User: A leucine on a helix of bacterial periplasmic monoheme cytochrome c553 lies amid the site this 92-residue minibinder is modelled to cover.

The target is: MKKILIATSLFACALFASDGAALYKKCATCHGANGEKVALGKSKVIKDMSKANFIAAMKGYKDGSYGGPMKGLMKGQVASLSDADIEALANHIIK

The starting binder is: PPPESEVYKIIALMLEGPVLEAGSRRARRLLRRLAREAEAGNVAAARRAARRLVRRLRRRARRFLEENFGDVGEDSEPEARAVRREMLRLLQ

Co-folded model of the target and the binder:
Amino acid sequence: MKKILIATSLFACALFASDGAALYKKCATCHGANGEKVALGKSKVIKDMSKANFIAAMKGYKDGSYGGPMKGLMKGQVASLSDADIEALANHIIK
Amino acid sequence: PPPESEVYKIIALMLEGPVLEAGSRRARRLLRRLAREAEAGNVAAARRAARRLVRRLRRRARRFLEENFGDVGEDSEPEARAVRREMLRLLQ
């Protein structure tokens, strides 16, 4: 358990970041409280994705290589998220 | 039909990208106000903030609407239709 947590000297820039539940609050408006909703009639049901596919999709939204009809909207949502934020979201949404 | 406050919550989310692209401190302040008022259910205040924000972004907001909501029609989900309709109204 404690070996999951890395010494504070390794996380100088990420000390208080990556809270998946907190990050998810704005996503719930379109994706539902638990990722169960088809957002605006256009999205996949994100709670049903694999973590790997979710992470790949989020990174693809950031760089423009992935997306459906509303990829510009999602790019704007994920533009400021770090890899650690995306991992935290994946862990929160997909159980 | 979706509640008006929910429409403005979605509009705030969709405008995050255009606001980031614009790099304007005033646009960021308007976006924060819009999001706050929509979350609180203050529809009139949210609408005023949204209108001011959309007018400041104008070209960016119009381009974004066409790119992301251009295929939203009569057969689309009520939320998507409501958001597109309200954005067009705000762009007038």

How should I read the comparisons?

Model: Every structure and change in binding here is a computational prediction rather than an observation. Each mutant carries edits to the binder and is compared with the parent sequence, the best design so far.

User: Leu13, in helix 1, rests against target Lys26, Thr29 and Gln77, with a backbone hydrogen bond to Gln77. What does p.Leu13Asp do?

Model: It is predicted to be harmful, so Leu13 stays. No reliable bound arrangement emerges. A short, charged side chain probably cannot replace leucine's nonpolar packing.

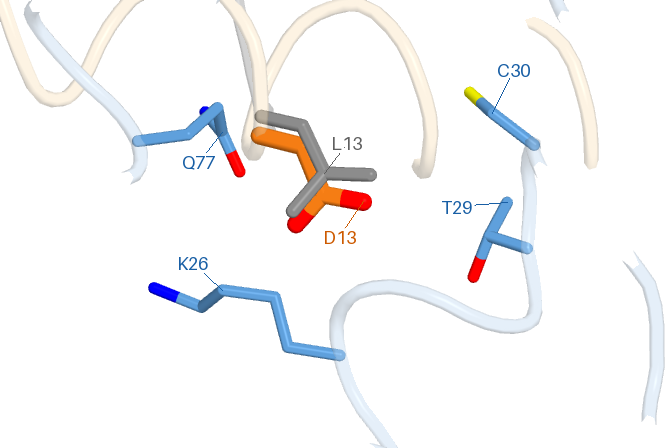
Binder edit p.Leu13Asp, old side chain gray and new orange, with target Lys26, Thr29, Cys30 and Gln77 in blue. Only one of the repeated predictions is pictured each time, with dashes for its possible hydrogen bonds; the description keeps to bonds found in a majority of the models.

User: Loop residue Glu77 lies against target Leu40 and Gly41. What about p.Glu77Asp?

Model: Predicted binding is improved, and this becomes the parent sequence. Aspartate keeps the charge and touches the same residues, so the contacts don't explain the gain.

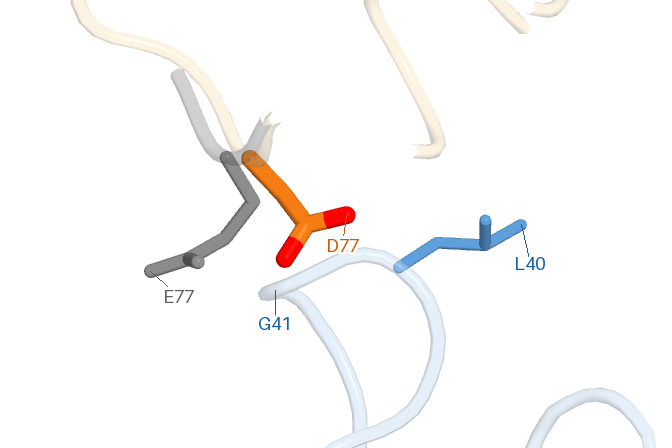
Edit p.Glu77Asp with target Leu40 and Gly41.

User: Glu6, in helix 1, only grazes target Thr29. How does p.Glu6Tyr fare?

Model: Predicted binding is essentially unchanged, and the edit is not kept. Tyrosine leans on target Thr29 and hydrogen-bonds to its backbone, while binder Asp71 meets target Pro69. These additions apparently count for little.

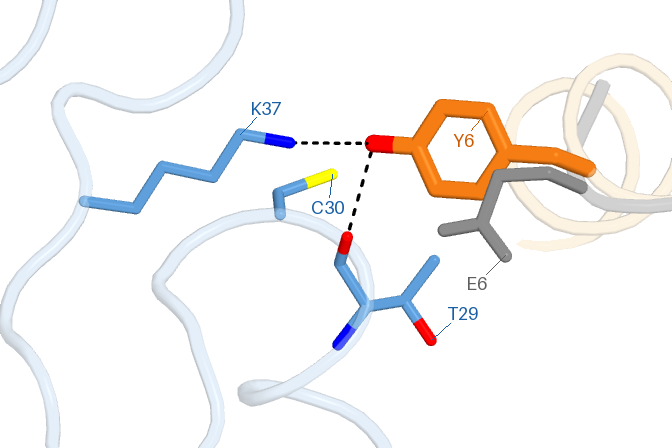
Edit p.Glu6Tyr with target Thr29, Cys30 and Lys37.

User: Further along helix 1, Leu20 brushes target Ala79. And p.Leu20Arg?

Model: This mutant outperforms the parent sequence in silico and replaces it. Arginine hydrogen-bonds to the backbone of target Gly76, and binder Asp71 picks up target Pro69. Arginine's length likely brings a donor within reach of a backbone carbonyl.

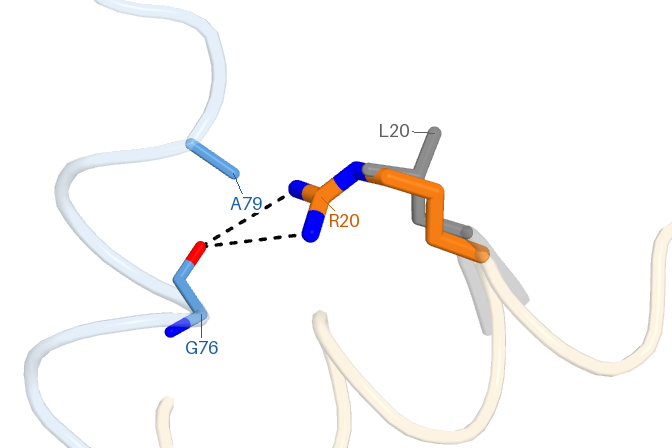
Edit p.Leu20Arg with target Gly76 and Ala79.

User: What if p.Leu13Ala changes the leucine lying against target Lys26, Thr29 and Gln77?

Model: Predicted binding is reduced, so leucine remains. The backbone bond to target Gln77 survives, but the packing goes. Binder Glu16 also loses a hydrogen bond to target Gln77, and binder Phe64 leaves target Gly72. Despite new contacts elsewhere, alanine seems too small here.

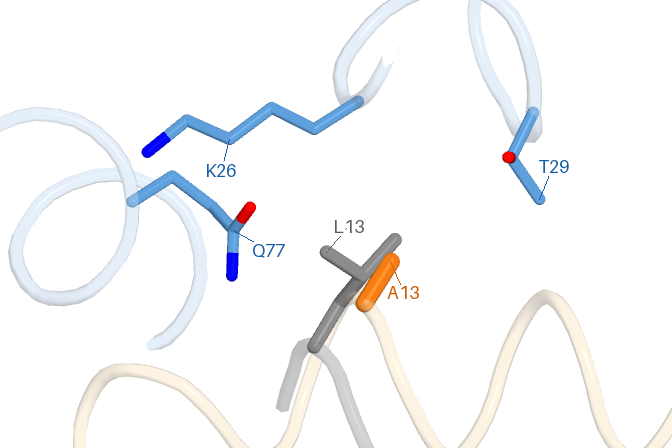
Edit p.Leu13Ala with target Lys26, Thr29 and Gln77.

User: Arg20 now bonds to the backbone of target Gly76. What follows from p.Arg20Gly?

Model: It is predicted to be very harmful and is dropped. The binder has no dependable placement. Glycine removes the side-chain donor and may also loosen helix 1.

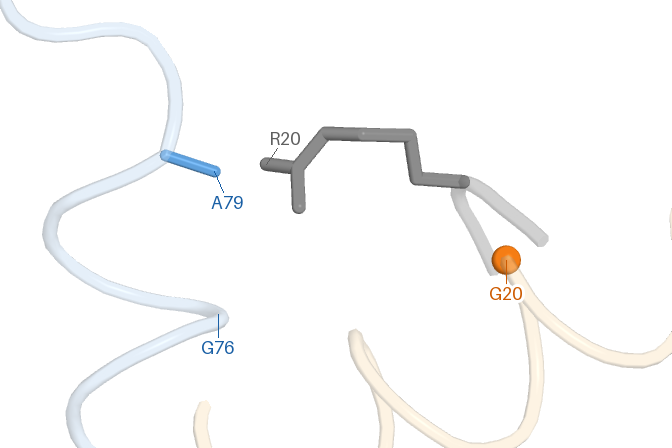
Edit p.Arg20Gly with target Gly76 and Ala79.

User: In helix 1, Glu16 forms a salt bridge with target Lys26 and a hydrogen bond with target Gln77, while Arg20 bonds to target Gly76. What about p.Glu16Asp with p.Arg20His?

Model: The pair underperforms badly in silico, and neither is kept. Aspartate only skims target Gly76 and Gln77, histidine finds no lasting partner, and binder Met14 loses target Leu73. Both replacements may be too short, though their effects cannot be separated.

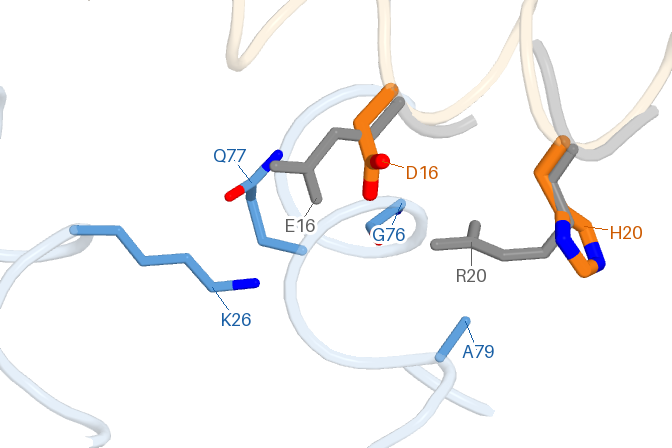
Edits p.Glu16Asp and p.Arg20His with target Lys26, Gly76, Gln77 and Ala79.

User: Take Leu13, against target Lys26, Thr29 and Gln77, and Arg20, bonded to target Gly76. How do p.Leu13Tyr and p.Arg20Tyr fare together?

Model: Predicted binding is greatly reduced, so the parent sequence stands. No trustworthy complex emerges. Crowding at position 13, loss of arginine's bond, or both could be responsible.

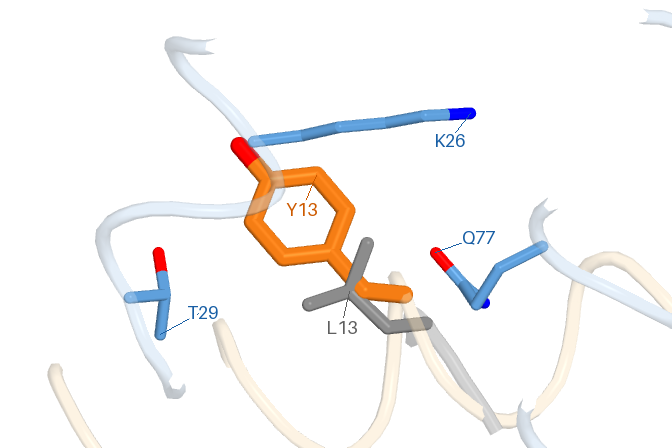
Edit p.Leu13Tyr with target Lys26, Thr29 and Gln77.

User: Phe69, in helix 4, presses on target Met70 and Leu73. What does p.Phe69Leu do?

Model: It is predicted to be very harmful, and phenylalanine stays. Leucine retains target Met70 but loses Leu73, suggesting that the larger ring is needed to span both nonpolar side chains.

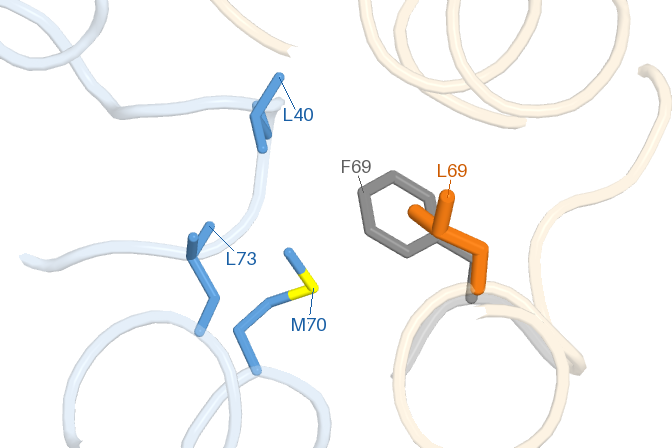
Edit p.Phe69Leu with target Leu40, Met70 and Leu73.

User: Its neighbour Asn68 touches target Met70 and Gly72 and hydrogen-bonds to the backbone of Gly72 and Leu73. And p.Asn68Thr?

Model: That mutant underperforms in silico and is set aside. Threonine touches target Met70 and Leu73 without the hydrogen bonds, and binder Phe69 trades those two residues for target Leu40. The short, branched side chain probably cannot reach the backbone.

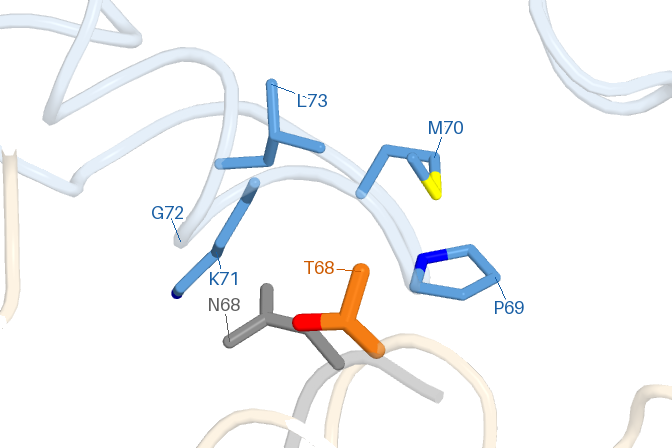
Edit p.Asn68Thr with target Pro69, Met70, Lys71, Gly72 and Leu73.

User: Starting from those same Asn68 contacts, what about p.Asn68Gln?

Model: It is predicted to be harmless, but without a gain it is not adopted. Glutamine reproduces asparagine's packing and backbone bonds, presumably because it offers the same amide group.

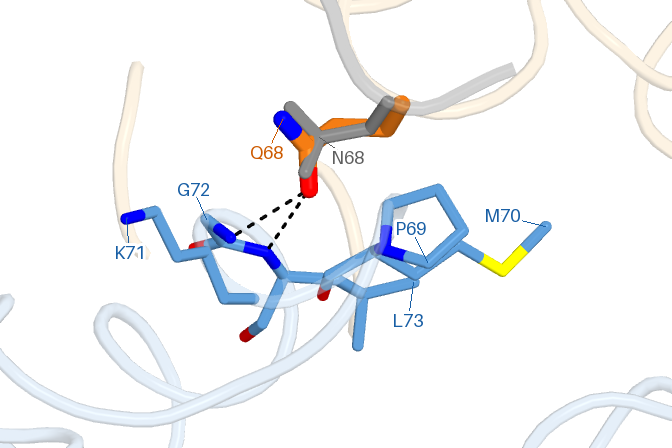
Edit p.Asn68Gln with target Pro69, Met70, Lys71, Gly72 and Leu73.

User: Met14, in helix 1, sits against target Leu73. How does p.Met14Tyr fare?

Model: Predicted binding is sharply reduced, so methionine remains. The binder cannot be placed with confidence. A rigid, bulky ring may not fit where flexible methionine does.

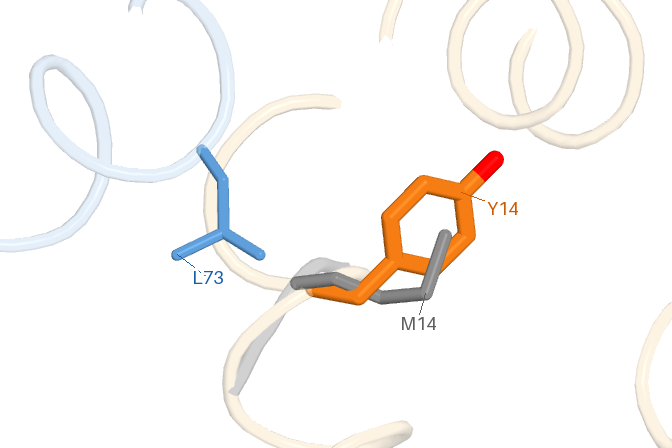
Edit p.Met14Tyr with target Leu73.

User: What about p.Leu13Trp, at the leucine that meets target Lys26, Thr29 and Gln77?

Model: It underperforms by a wide margin in silico and is discarded. There is no reliable complex to inspect, but tryptophan is plausibly too large. Together, the variants suggest this spot suits a medium-sized nonpolar side chain.

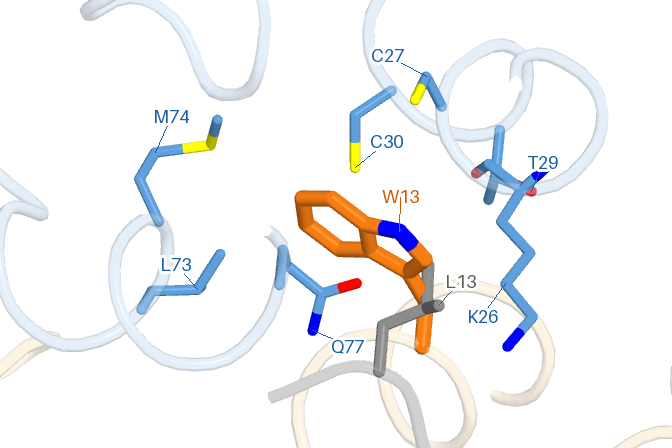
Edit p.Leu13Trp with target Lys26, Cys27, Thr29, Cys30, Leu73, Met74 and Gln77.

User: Gly17, in helix 1, scarcely reaches target Gly76, and Glu79, in helix 5, forms a salt bridge with target Lys37. What do p.Gly17His and p.Glu79Val do together?

Model: The combination is predicted to be harmful and is not carried forward. Histidine still only grazes target Gly76, valine exchanges the salt bridge for contact with target Leu40, and binder Met14 and Phe69 both lose target Leu73. Those losses may explain the decline, but neither edit can be singled out.

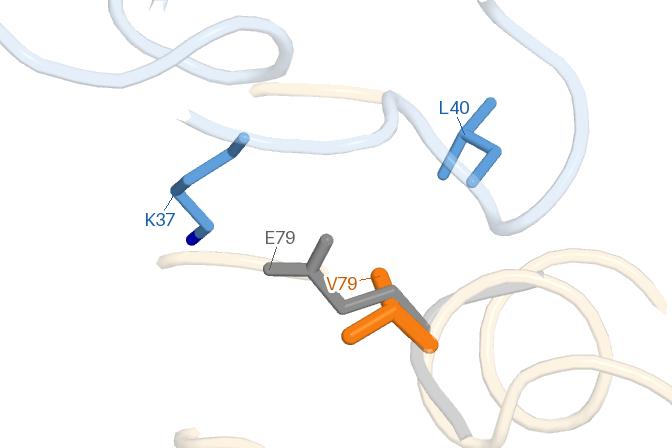
Edit p.Glu79Val with target Lys37 and Leu40.

User: Glu6 brushes target Thr29, while Asn68 touches target Met70 and Gly72 and bonds to the backbone of Gly72 and Leu73. What about p.Glu6His with p.Asn68Glu?

Model: The pair is predicted to be helpful, and this mutant becomes the parent sequence. Histidine settles against target Thr29. Glutamate keeps asparagine's contacts and adds a hydrogen bond to the backbone of target Lys71, while binder Asp71 loses target Pro69. A carboxylate may suit the free backbone NH groups at the start of this target helix, although neither edit alone can be credited.

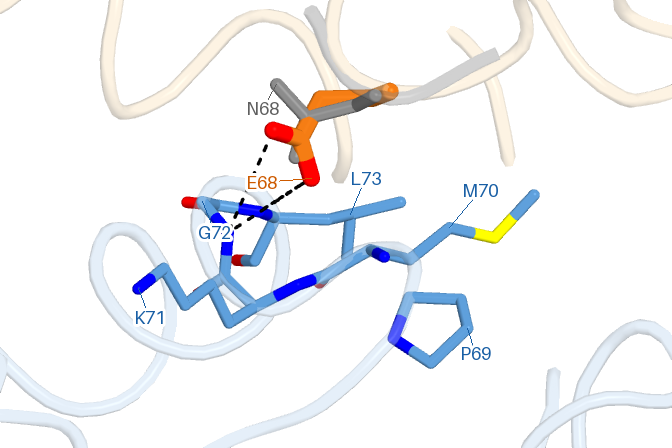
Edit p.Asn68Glu with target Pro69, Met70, Lys71, Gly72 and Leu73.

User: Met14 still rests on target Leu73. What does p.Met14Ala do?

Model: Predicted binding is about unchanged, so the parent sequence keeps methionine. Alanine still reaches target Leu73, though binder Phe64 loses target Gly72. This position seems to tolerate a smaller side chain much better than a bulkier one.

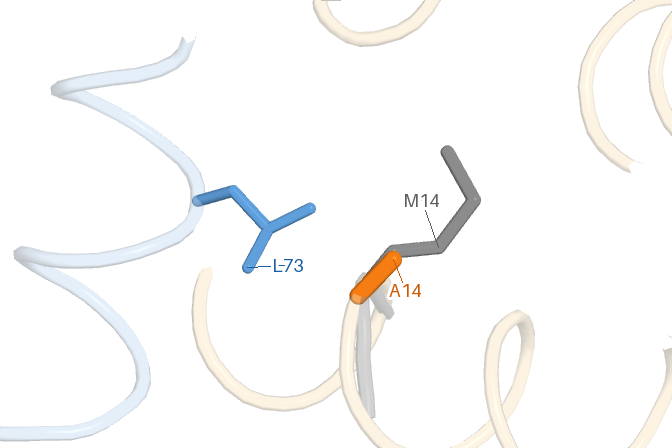
Edit p.Met14Ala with target Leu73.

User: Which design ranks best overall?

Model: The one carrying p.Glu6His, p.Leu20Arg, p.Asn68Glu and p.Glu77Asp. It far outperforms the starting binder in silico, and its interface is predicted with confidence.

Its sequence is: PPPESHVYKIIALMLEGPVREAGSRRARRLLRRLAREAEAGNVAAARRAARRLVRRLRRRARRFLEEEFGDVGEDSDPEARAVRREMLRLLQ

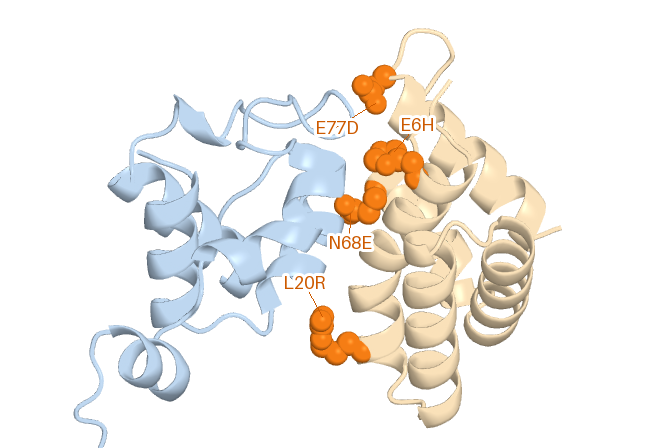
The whole final complex, target pale blue and binder pale orange, with side chains that differ from the start as orange spheres.

User: What does this target want from a binder?

Model: The predictions favor nonpolar packing of the proper size: leucine at binder position 13 against target Lys26, Thr29 and Gln77, and phenylalanine at binder position 69 across target Met70 and Leu73. Binder position 14 accepts methionine or alanine.

They also favor polar side chains that reach the target's backbone: arginine at binder position 20 for target Gly76, and an amide or carboxylate at binder position 68 for the helix beginning at target Lys71. The best design pairs Glu68 with His6 and has aspartate at 77. It keeps Glu16 and Glu79 opposite target Lys26 and Lys37, though the support for those salt bridges comes only from paired edits.

The predictions disfavor tiny, charged or bulky aromatic residues at binder position 13, tyrosine at 14, glycine at 20, threonine at 68 and leucine at 69.